Student: What surface does the binder cover on this target, a DUF2283 domain-containing protein from Streptomyces?

Tutor: A patch of strands and loops that mixes aromatic, aliphatic and charged side chains. Every structure and binding effect here is computed rather than measured.

Student: The target is: MPQYVVTYDTGESQRIDAARVDYGPEDCVFTFYGEDGKGVAWVSISETRSVVLASALNSARATQVIR

The starting antibody Fv, numbered sequentially along each chain, is: VH: QVQLVQSGAEVKKPGSSVKVSCKASGGSISRYPVSWVRQAPGQGLEWMGWIVHKFGIINYAQKFQGRVIITADESSNTAYMELNSLKSEDTAVYYCAKYQSSYSSPNYPPPGEYSVIWGQGTMVTVSS VL: DIVLTQTPLSLPVSLGDQASISCRSSQSVLKSNGKTYLHWYLQKPGQSPKLLIYKVSNRASGVPDRFSGSGSGTDFTLKISRVEAEDLGVYFCSQNTESPPVTFGAGTKLELK

Folding the sequences together gives this model.
């Protein structure tokens, strides 16, 4: 299952295991879905700096991507 | 207290273009969706498209694909809607609407209270 | 596109009446995130629409409790328990299930007899 790295405006980050992520404009959230298609996590856009696949980061170097 | 103030009424000839502005005060235009919705005289509401500028999201209703351009400028906190190749059927009031949600916590957030703030509308009249 | 059909299109009332407005969708409006983004707006004469009810049954801030929303699947209802003069205007339902497009019902005009 893919892992996503959520970076917040505070500089803190969180890792979320999910099959996919979608942005729900009317809710103003990123919704992370499990393999069964059900929501497993919700992250508000107002505090979020970035959402990236962990595979797009070199996890051995623990690097965050800010873009 | 978020307010959206739109540019003034316009009279246009068929075949021309119009660009309507929507300036937000009291909240960010770039992090939240801004929709454009029009209403022909005596008619219902018709969604044209929306933008979430910070995340590079722009979607258009298929009816307007190729004629509408929705943009935003973060520095002026203003969204724009440009409609090209105007026809008399485009005579309408054009609204911007900004969605926003009060959120509670990044750990387990369904969003908190949901709201939509509308601009005052911009009358665009297309006549020869 | 998902078509929203509102009935009635015109609803004449006396002040103090109960009013009920229907919104039916051409297909299910349950989004893949498990939520139903069916909303109700009120547009008073000469004004912009204002959000009244969001996600089927939630009252927006400042909306009196005489307004209630209900429904599921393809059938949704807005009820006003006792109509007041400030409630007159055109009511629209809207949906956003799969973007794009967002669609609106044609409206229901709540007006005095």
């Amino acid at each position: 299952m893919p892992q996503y790295v959520v970076t917040y405006d505070t500089g803190e980050s969180q890792r979320i295991d999910a099959a996919r992520v979608d942005y729900g404009p009317e809710d103003c959230v990123f919704t992370f879905y499990g393999e069964d298609g059900k929501g497993v996590a919700w992250v508000s856009i107002s505090e979020t700096r970035s959402v990236v696949l962990a595979s797009a980061l070199n996890s051995a170097r623990a690097t965050q991507v800010i873009r | 207290q978020v307010q959206l103030v739109q540019s003034g009424a316009e009279v246009k000839k068929p075949g021309s273009s119009v660009k309507v502005s929507c300036k937000a005060s009291g909240g960010s235009i770039s992090r939240y969706p801004v929709s454009w919705v029009r209403q022909a005289p005596g008619q219902g509401l018709e969604w044209m498209g929306w933008i979430v500028h910070k995340f590079g999201i722009i979607n258009y209703a298929q009816k307007f694909q190729g004629r509408v351009i929705i943009t935003a400028d973060e520095s002026s906190n203003t969204a724009y809607m440009e409609l090209n190749s105007l026809k008399s059927e485009d005579t309408a009031v054009y609204y911007c609407a900004k969605y926003q949600s009060s959120y509670s916590s990044p750990n387990y957030p369904p969003p908190g209270e949901y709201s939509v703030i509308w601009g005052q509308g911009t009358m665009v009249t297309v006549s020869s | 596109d998902i078509v929203l059909t509102q009935t009635p299109l015109s609803l004449p009332v006396s002040l103090g009446d109960q009013a009920s407005i229907s919104c039916r969708s051409s297909q299910s409006v349950l989004k893949s995130n498990g939520k139903t983004y069916l909303h109700w707006y009120l547009q008073k004469p000469g004004q912009s629409p204002k959000l009244l009810i969001y996600k089927v049954s939630n009252r927006a801030s400042g909306v009196p409790d005489r307004f209630s929303g209900s429904g599921s699947g393809t059938d949704f209802t807005l009820k006003i328990s006792r109509v007041e003069a400030e409630d007159l205007g055109v009511y629209f339902c809207s949906q956003n299930t799969e973007s794009p497009p967002v669609t609106f019902g044609a409206g229901t005009k709540l007006e005095l007899k």

What does VH P33I/Y99S with VL N33I do?

Tutor: The start has no reliable pose, so the old contacts are unknown. Predicted binding is reduced, and the mutant offers no dependable pose to explain why.

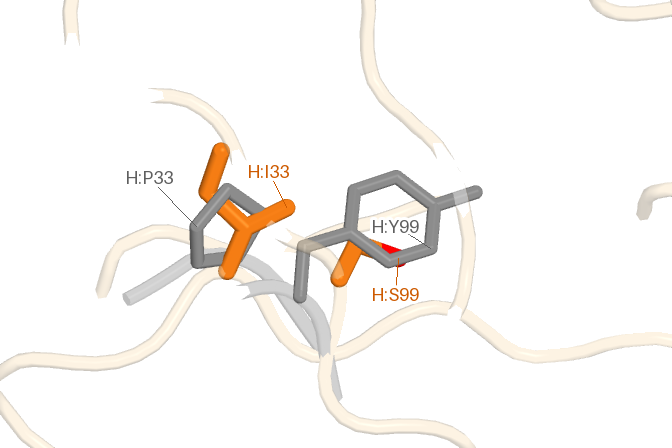
VH P33I/Y99S, with no target residue near enough to draw; close-ups show old side chains gray, new ones orange and target residues blue. These views use one predicted model apiece and draw its polar contacts as dashes; the text goes by what most predictions agree on, which may be fewer bonds.

Student: And VH S101K/Y103E/P111Y with VL N96S?

Tutor: Predicted binding is unchanged. The placement stays uncertain despite the new charges in CDR-H3.

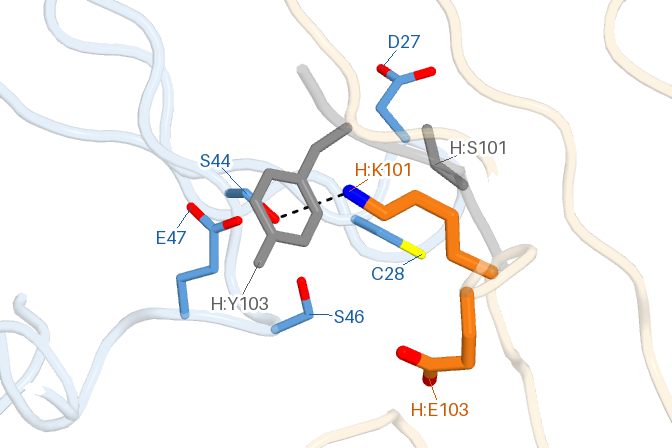
VH S101K/Y103E near target D27, C28, S44, S46 and E47.

Student: What about VH I57Y/P111Y with VL K31I/K55H?

Tutor: This is expected to be a weaker binder, again without trustworthy contacts. We keep the start.

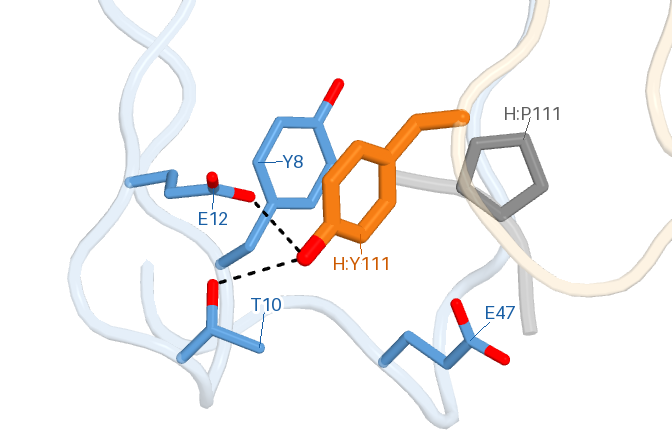
VH P111Y near target Y8, T10, E12 and E47.

Student: VH R31G/P33A/P111T/E113P?

Tutor: Predicted binding is improved, and this becomes the working design. A pose emerges: in CDR-H1, VH G31 grazes target I45 and S46, while VH A33 rests against target P25. VH T111 and P113 make no lasting contact. Smaller side chains may let CDR-H1 approach, though reshaping CDR-H3 could matter as much.

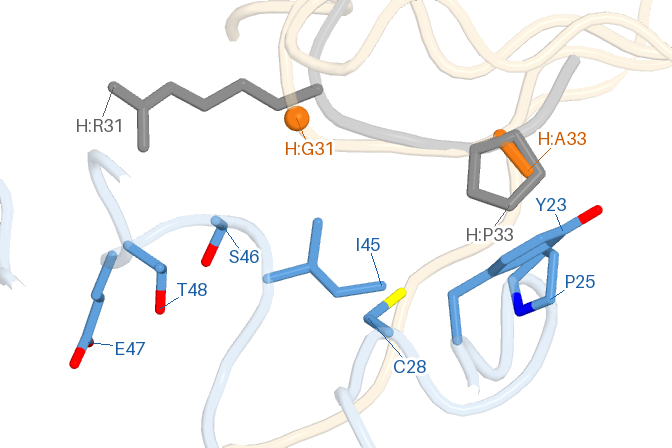
VH R31G/P33A near target Y23, P25, I45 and S46.

Student: How does VH Y103L/Y114Q fare?

Tutor: These CDR-H3 tyrosines lie against target S44 and E26, respectively. Replacing them is predicted to be tolerated. VH L103 loses contact and VH Q114 only brushes target E26 and D27, so neither ring seems essential.

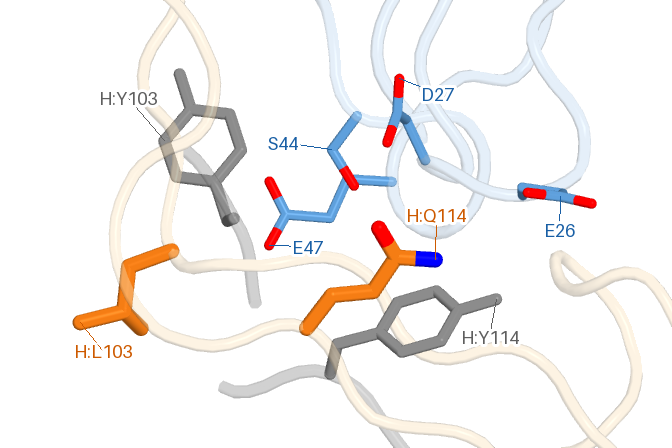
VH Y103L/Y114Q near target E26, D27 and S44.

Student: VH G31T/S105D?

Tutor: The glycine skims target I45 and S46, and the serine skims target W42. Predicted binding stays level. The threonine packs more closely and the aspartate stays peripheral, but contacts with target E26 and D27 are lost elsewhere, perhaps offsetting the gains.

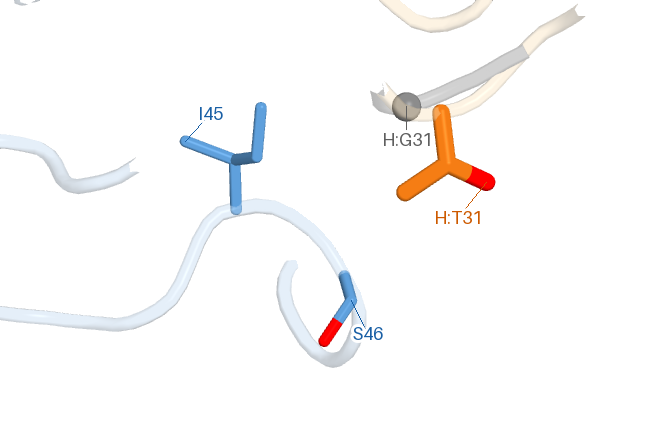
VH G31T near target I45 and S46.

Student: What happens with VH I57R/P106R/P109W/Y114N?

Tutor: VH I57 in CDR-H2 touches target Y23, and VH Y114 touches target E26. Both prolines meet target W42, VH P106 through a backbone hydrogen bond. The set is predicted to be severely damaging, and the pose becomes unreliable. Charge against an aromatic surface or extra bulk could be responsible; no mutation can be singled out.

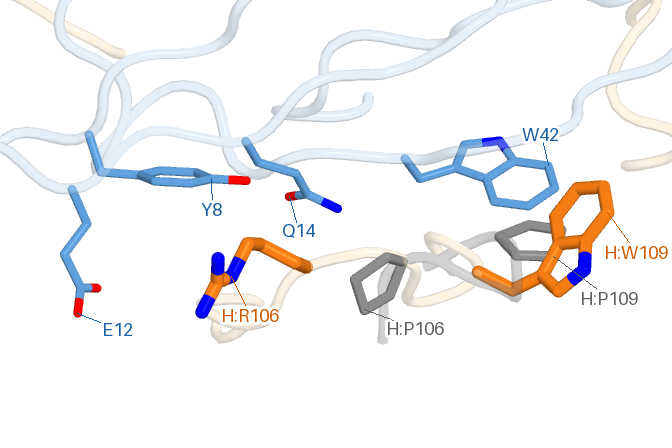
VH P106R/P109W near target Y8, E12, Q14 and W42.

Student: VH K54Y with VL N96Y?

Tutor: The CDR-H2 lysine forms a salt bridge with target D9 and hydrogen-bonds to the backbone of target S46 and T48. The CDR-L3 asparagine lies against target E26. The pair is expected to hurt, and no clear pose survives. Tyrosine cannot reproduce the lysine's charged tip, though crowding at VL 96 is also possible.

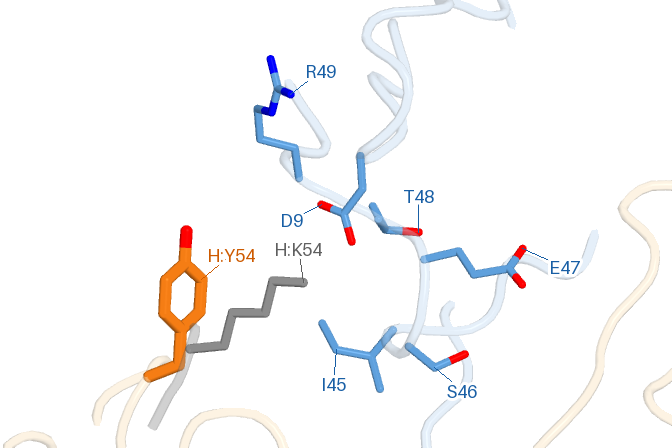
VH K54Y near target D9, S46 and T48.

Student: And VH Y103D/Y114Q, replacing those tyrosines beside target S44 and E26?

Tutor: Predicted binding is unchanged. VH D103 has no stable partner and VH Q114 just reaches target E26. Leucine and aspartate behaving alike suggests that VH 103 contributes little.

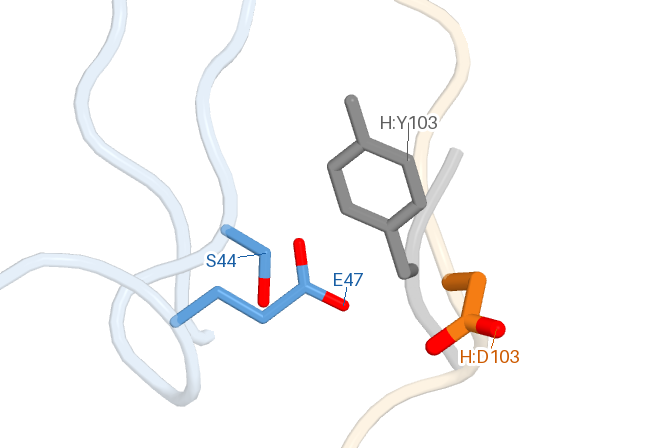
VH Y103D near target S44 and E47.

Student: VH W50Y with VL Y37K?

Tutor: The tryptophan covers target P25 and E26; the tyrosine hydrogen-bonds to target D27. These mutations are predicted to be tolerated. VH Y50 keeps the proline contact, while VL K37 only grazes target G24, E26 and D27. Positive charge near acids apparently isn't enough for a gain.

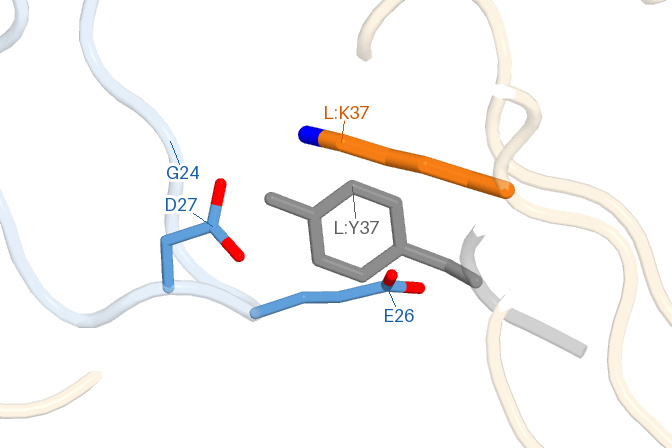
VL Y37K near target G24, E26 and D27.

Student: What about VH V52F/N107Y?

Tutor: The valine sits on target P25, and the asparagine hardly reaches target W42. Predicted binding holds steady. VH F52 meets target Y23 and I45, but neighbouring VH F55 loses target T48, so the bulk may simply trade contacts. VH Y107 stays marginal.

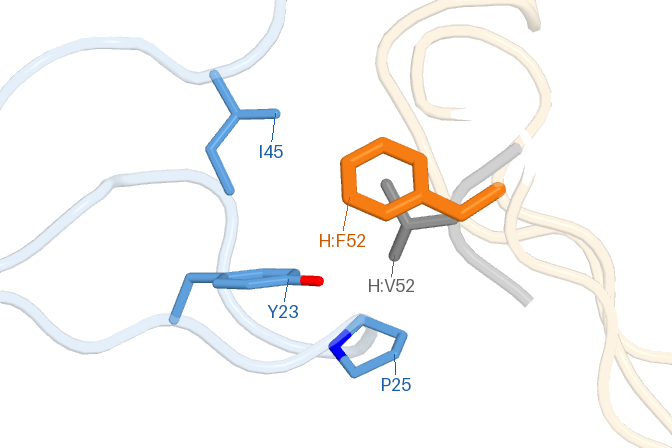
VH V52F near target Y23, P25 and I45.

Student: VH I57L/S105H?

Tutor: The isoleucine rests on target Y23, and the serine brushes target W42. The swaps are predicted to be tolerated. Leucine keeps that ring and adds target I66, as might be expected of a similar aliphatic group. The histidine stays peripheral. The working design is still VH R31G/P33A/P111T/E113P.

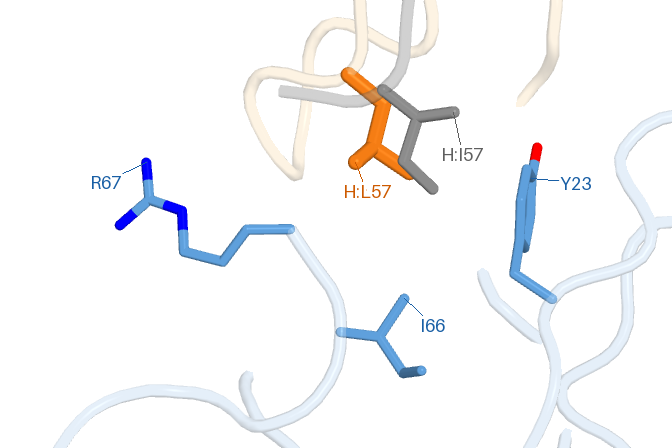
VH I57L near target Y23, I66 and R67.

Student: VH P106S/Y114F with VL S32R?

Tutor: The proline has its backbone bond to target W42, the tyrosine contacts target E26, and the CDR-L1 serine grazes target Y33. This is expected to be a stronger binder, so all three carry forward. VH F114 keeps its contact, VH S106 loses its bond, and VL R32 approaches the like-charged target R20. Those changes hardly explain a gain. It may arise elsewhere: the VH G31 backbone now hydrogen-bonds to target Y23, and VH Y32 and V52 pack against target I45 and Y23.

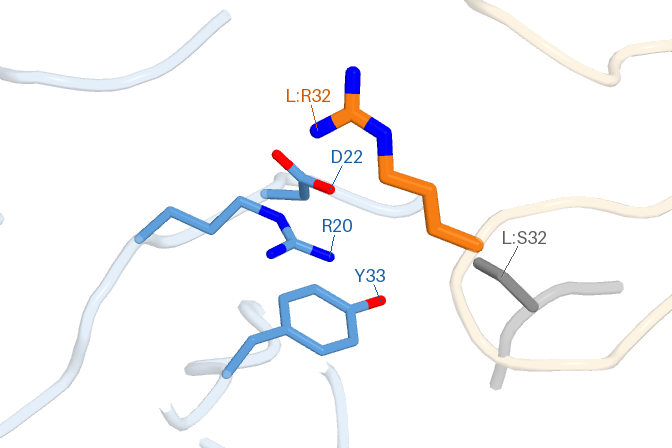
VL S32R near target R20, D22 and Y33.

Student: How about VH P109R/P110G?

Tutor: Both prolines lie against target W42. The pair is predicted to be advantageous and joins the working design. VH R109 keeps that contact, VH G110 lightly touches target D27 and V29, and VL R32 settles against target Y33. Arginine can lie along a tryptophan ring, and glycine may free the loop, but their effects aren't separated.

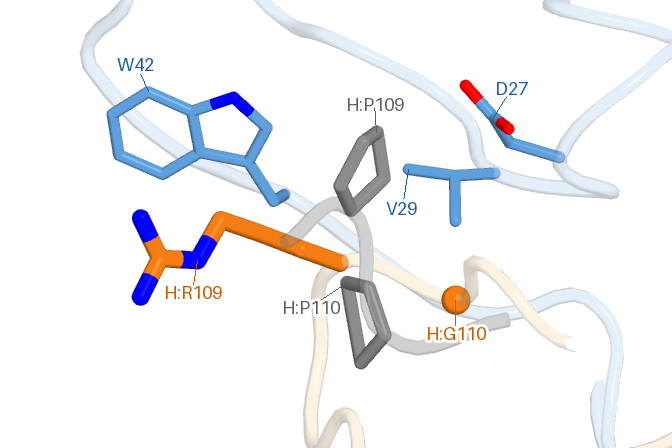
VH P109R/P110G near target D27, V29 and W42.

Student: VH F55I/Y99M?

Tutor: The phenylalanine nestles among target F30, I45, T48 and S50, while the tyrosine covers target P25 and E26. Predicted binding is sharply reduced. The pose shifts, leaving VH I55 on target Y23 and I45, and VH M99 scarcely touching target E26 and C28. The VH G31 hydrogen bond also goes. Probably one or both rings hold the binder in position.

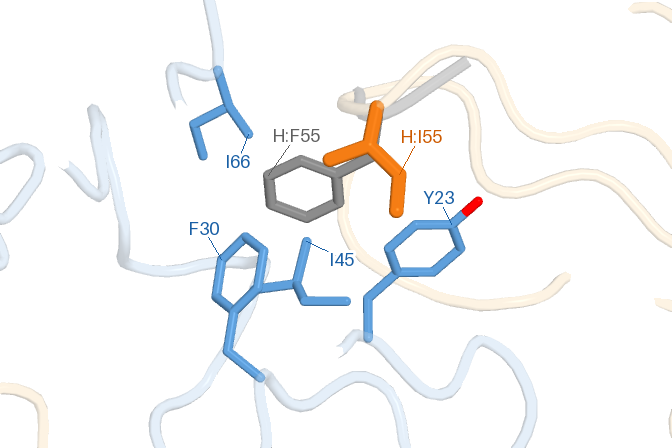
VH F55I near target Y23, F30, I45 and I66.

Student: VH S106P with VL N33D?

Tutor: The serine has no steady partner, and the asparagine skims target D27 and Y33. The pair is expected to help and is kept. The restored proline makes no lasting contact, though it may stiffen the loop. VL D33 gains a backbone hydrogen bond to target Y33 but sits near the like-charged target D27, so the contacts only partly explain the result.

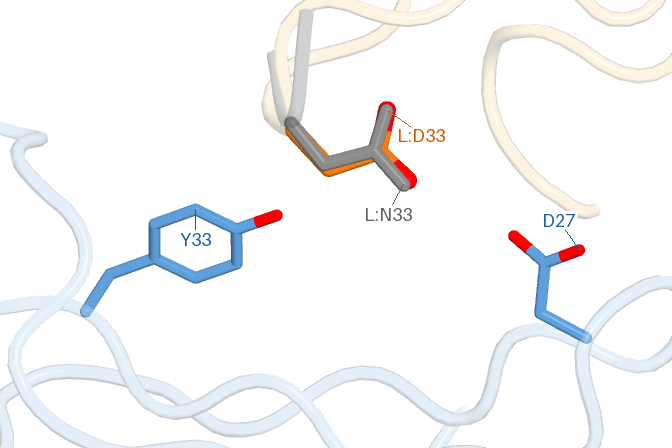
VL N33D near target D27 and Y33.

Student: Which design is best overall?

Tutor: That one, carrying VH R31G/P33A/P109R/P110G/P111T/E113P/Y114F and VL S32R/N33D. It is expected to be a much stronger binder than the start, with moderate confidence in its interface.

Its sequence is: VH: QVQLVQSGAEVKKPGSSVKVSCKASGGSISGYAVSWVRQAPGQGLEWMGWIVHKFGIINYAQKFQGRVIITADESSNTAYMELNSLKSEDTAVYYCAKYQSSYSSPNYRGTGPFSVIWGQGTMVTVSS VL: DIVLTQTPLSLPVSLGDQASISCRSSQSVLKRDGKTYLHWYLQKPGQSPKLLIYKVSNRASGVPDRFSGSGSGTDFTLKISRVEAEDLGVYFCSQNTESPPVTFGAGTKLELK

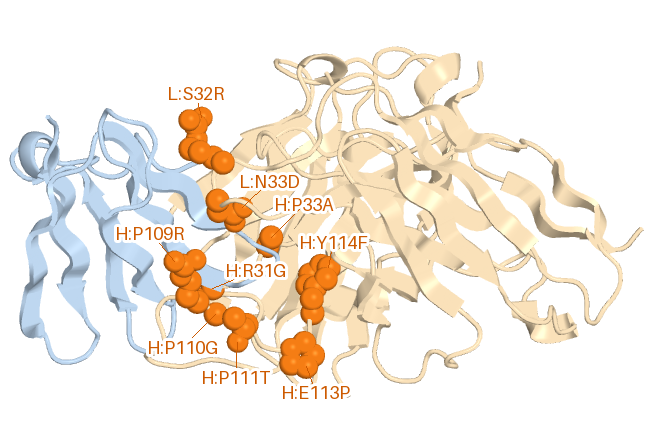
The final complex, with the target pale blue, the binder pale orange and changed side chains as orange spheres.

Student: So what does this target want?

Tutor: The predictions favor hydrophobic packing beside a polar network. Keep aromatics at VH 55, against target F30 and I45, and at VH 99, over target P25 and E26. Aliphatic VH 52 and 57 suit target Y23, and VH K54 bonds to the target T48 backbone. Small residues fit VH 31 and 33, while VH Y108 and R109 cover target W42.

The target's acids take positive or hydrogen-bonding partners: D27 pairs with VL K35, K55 and Y37, E26 with VL H39 and N96, and D22 with VL R32. VH 103, 105 and 107 appear permissive.

Avoid removing the VH 55 and 99 rings together, and be wary of tyrosine at VH 54 or arginine at VH 57. Each warning comes from combined mutations, so individual blame remains uncertain.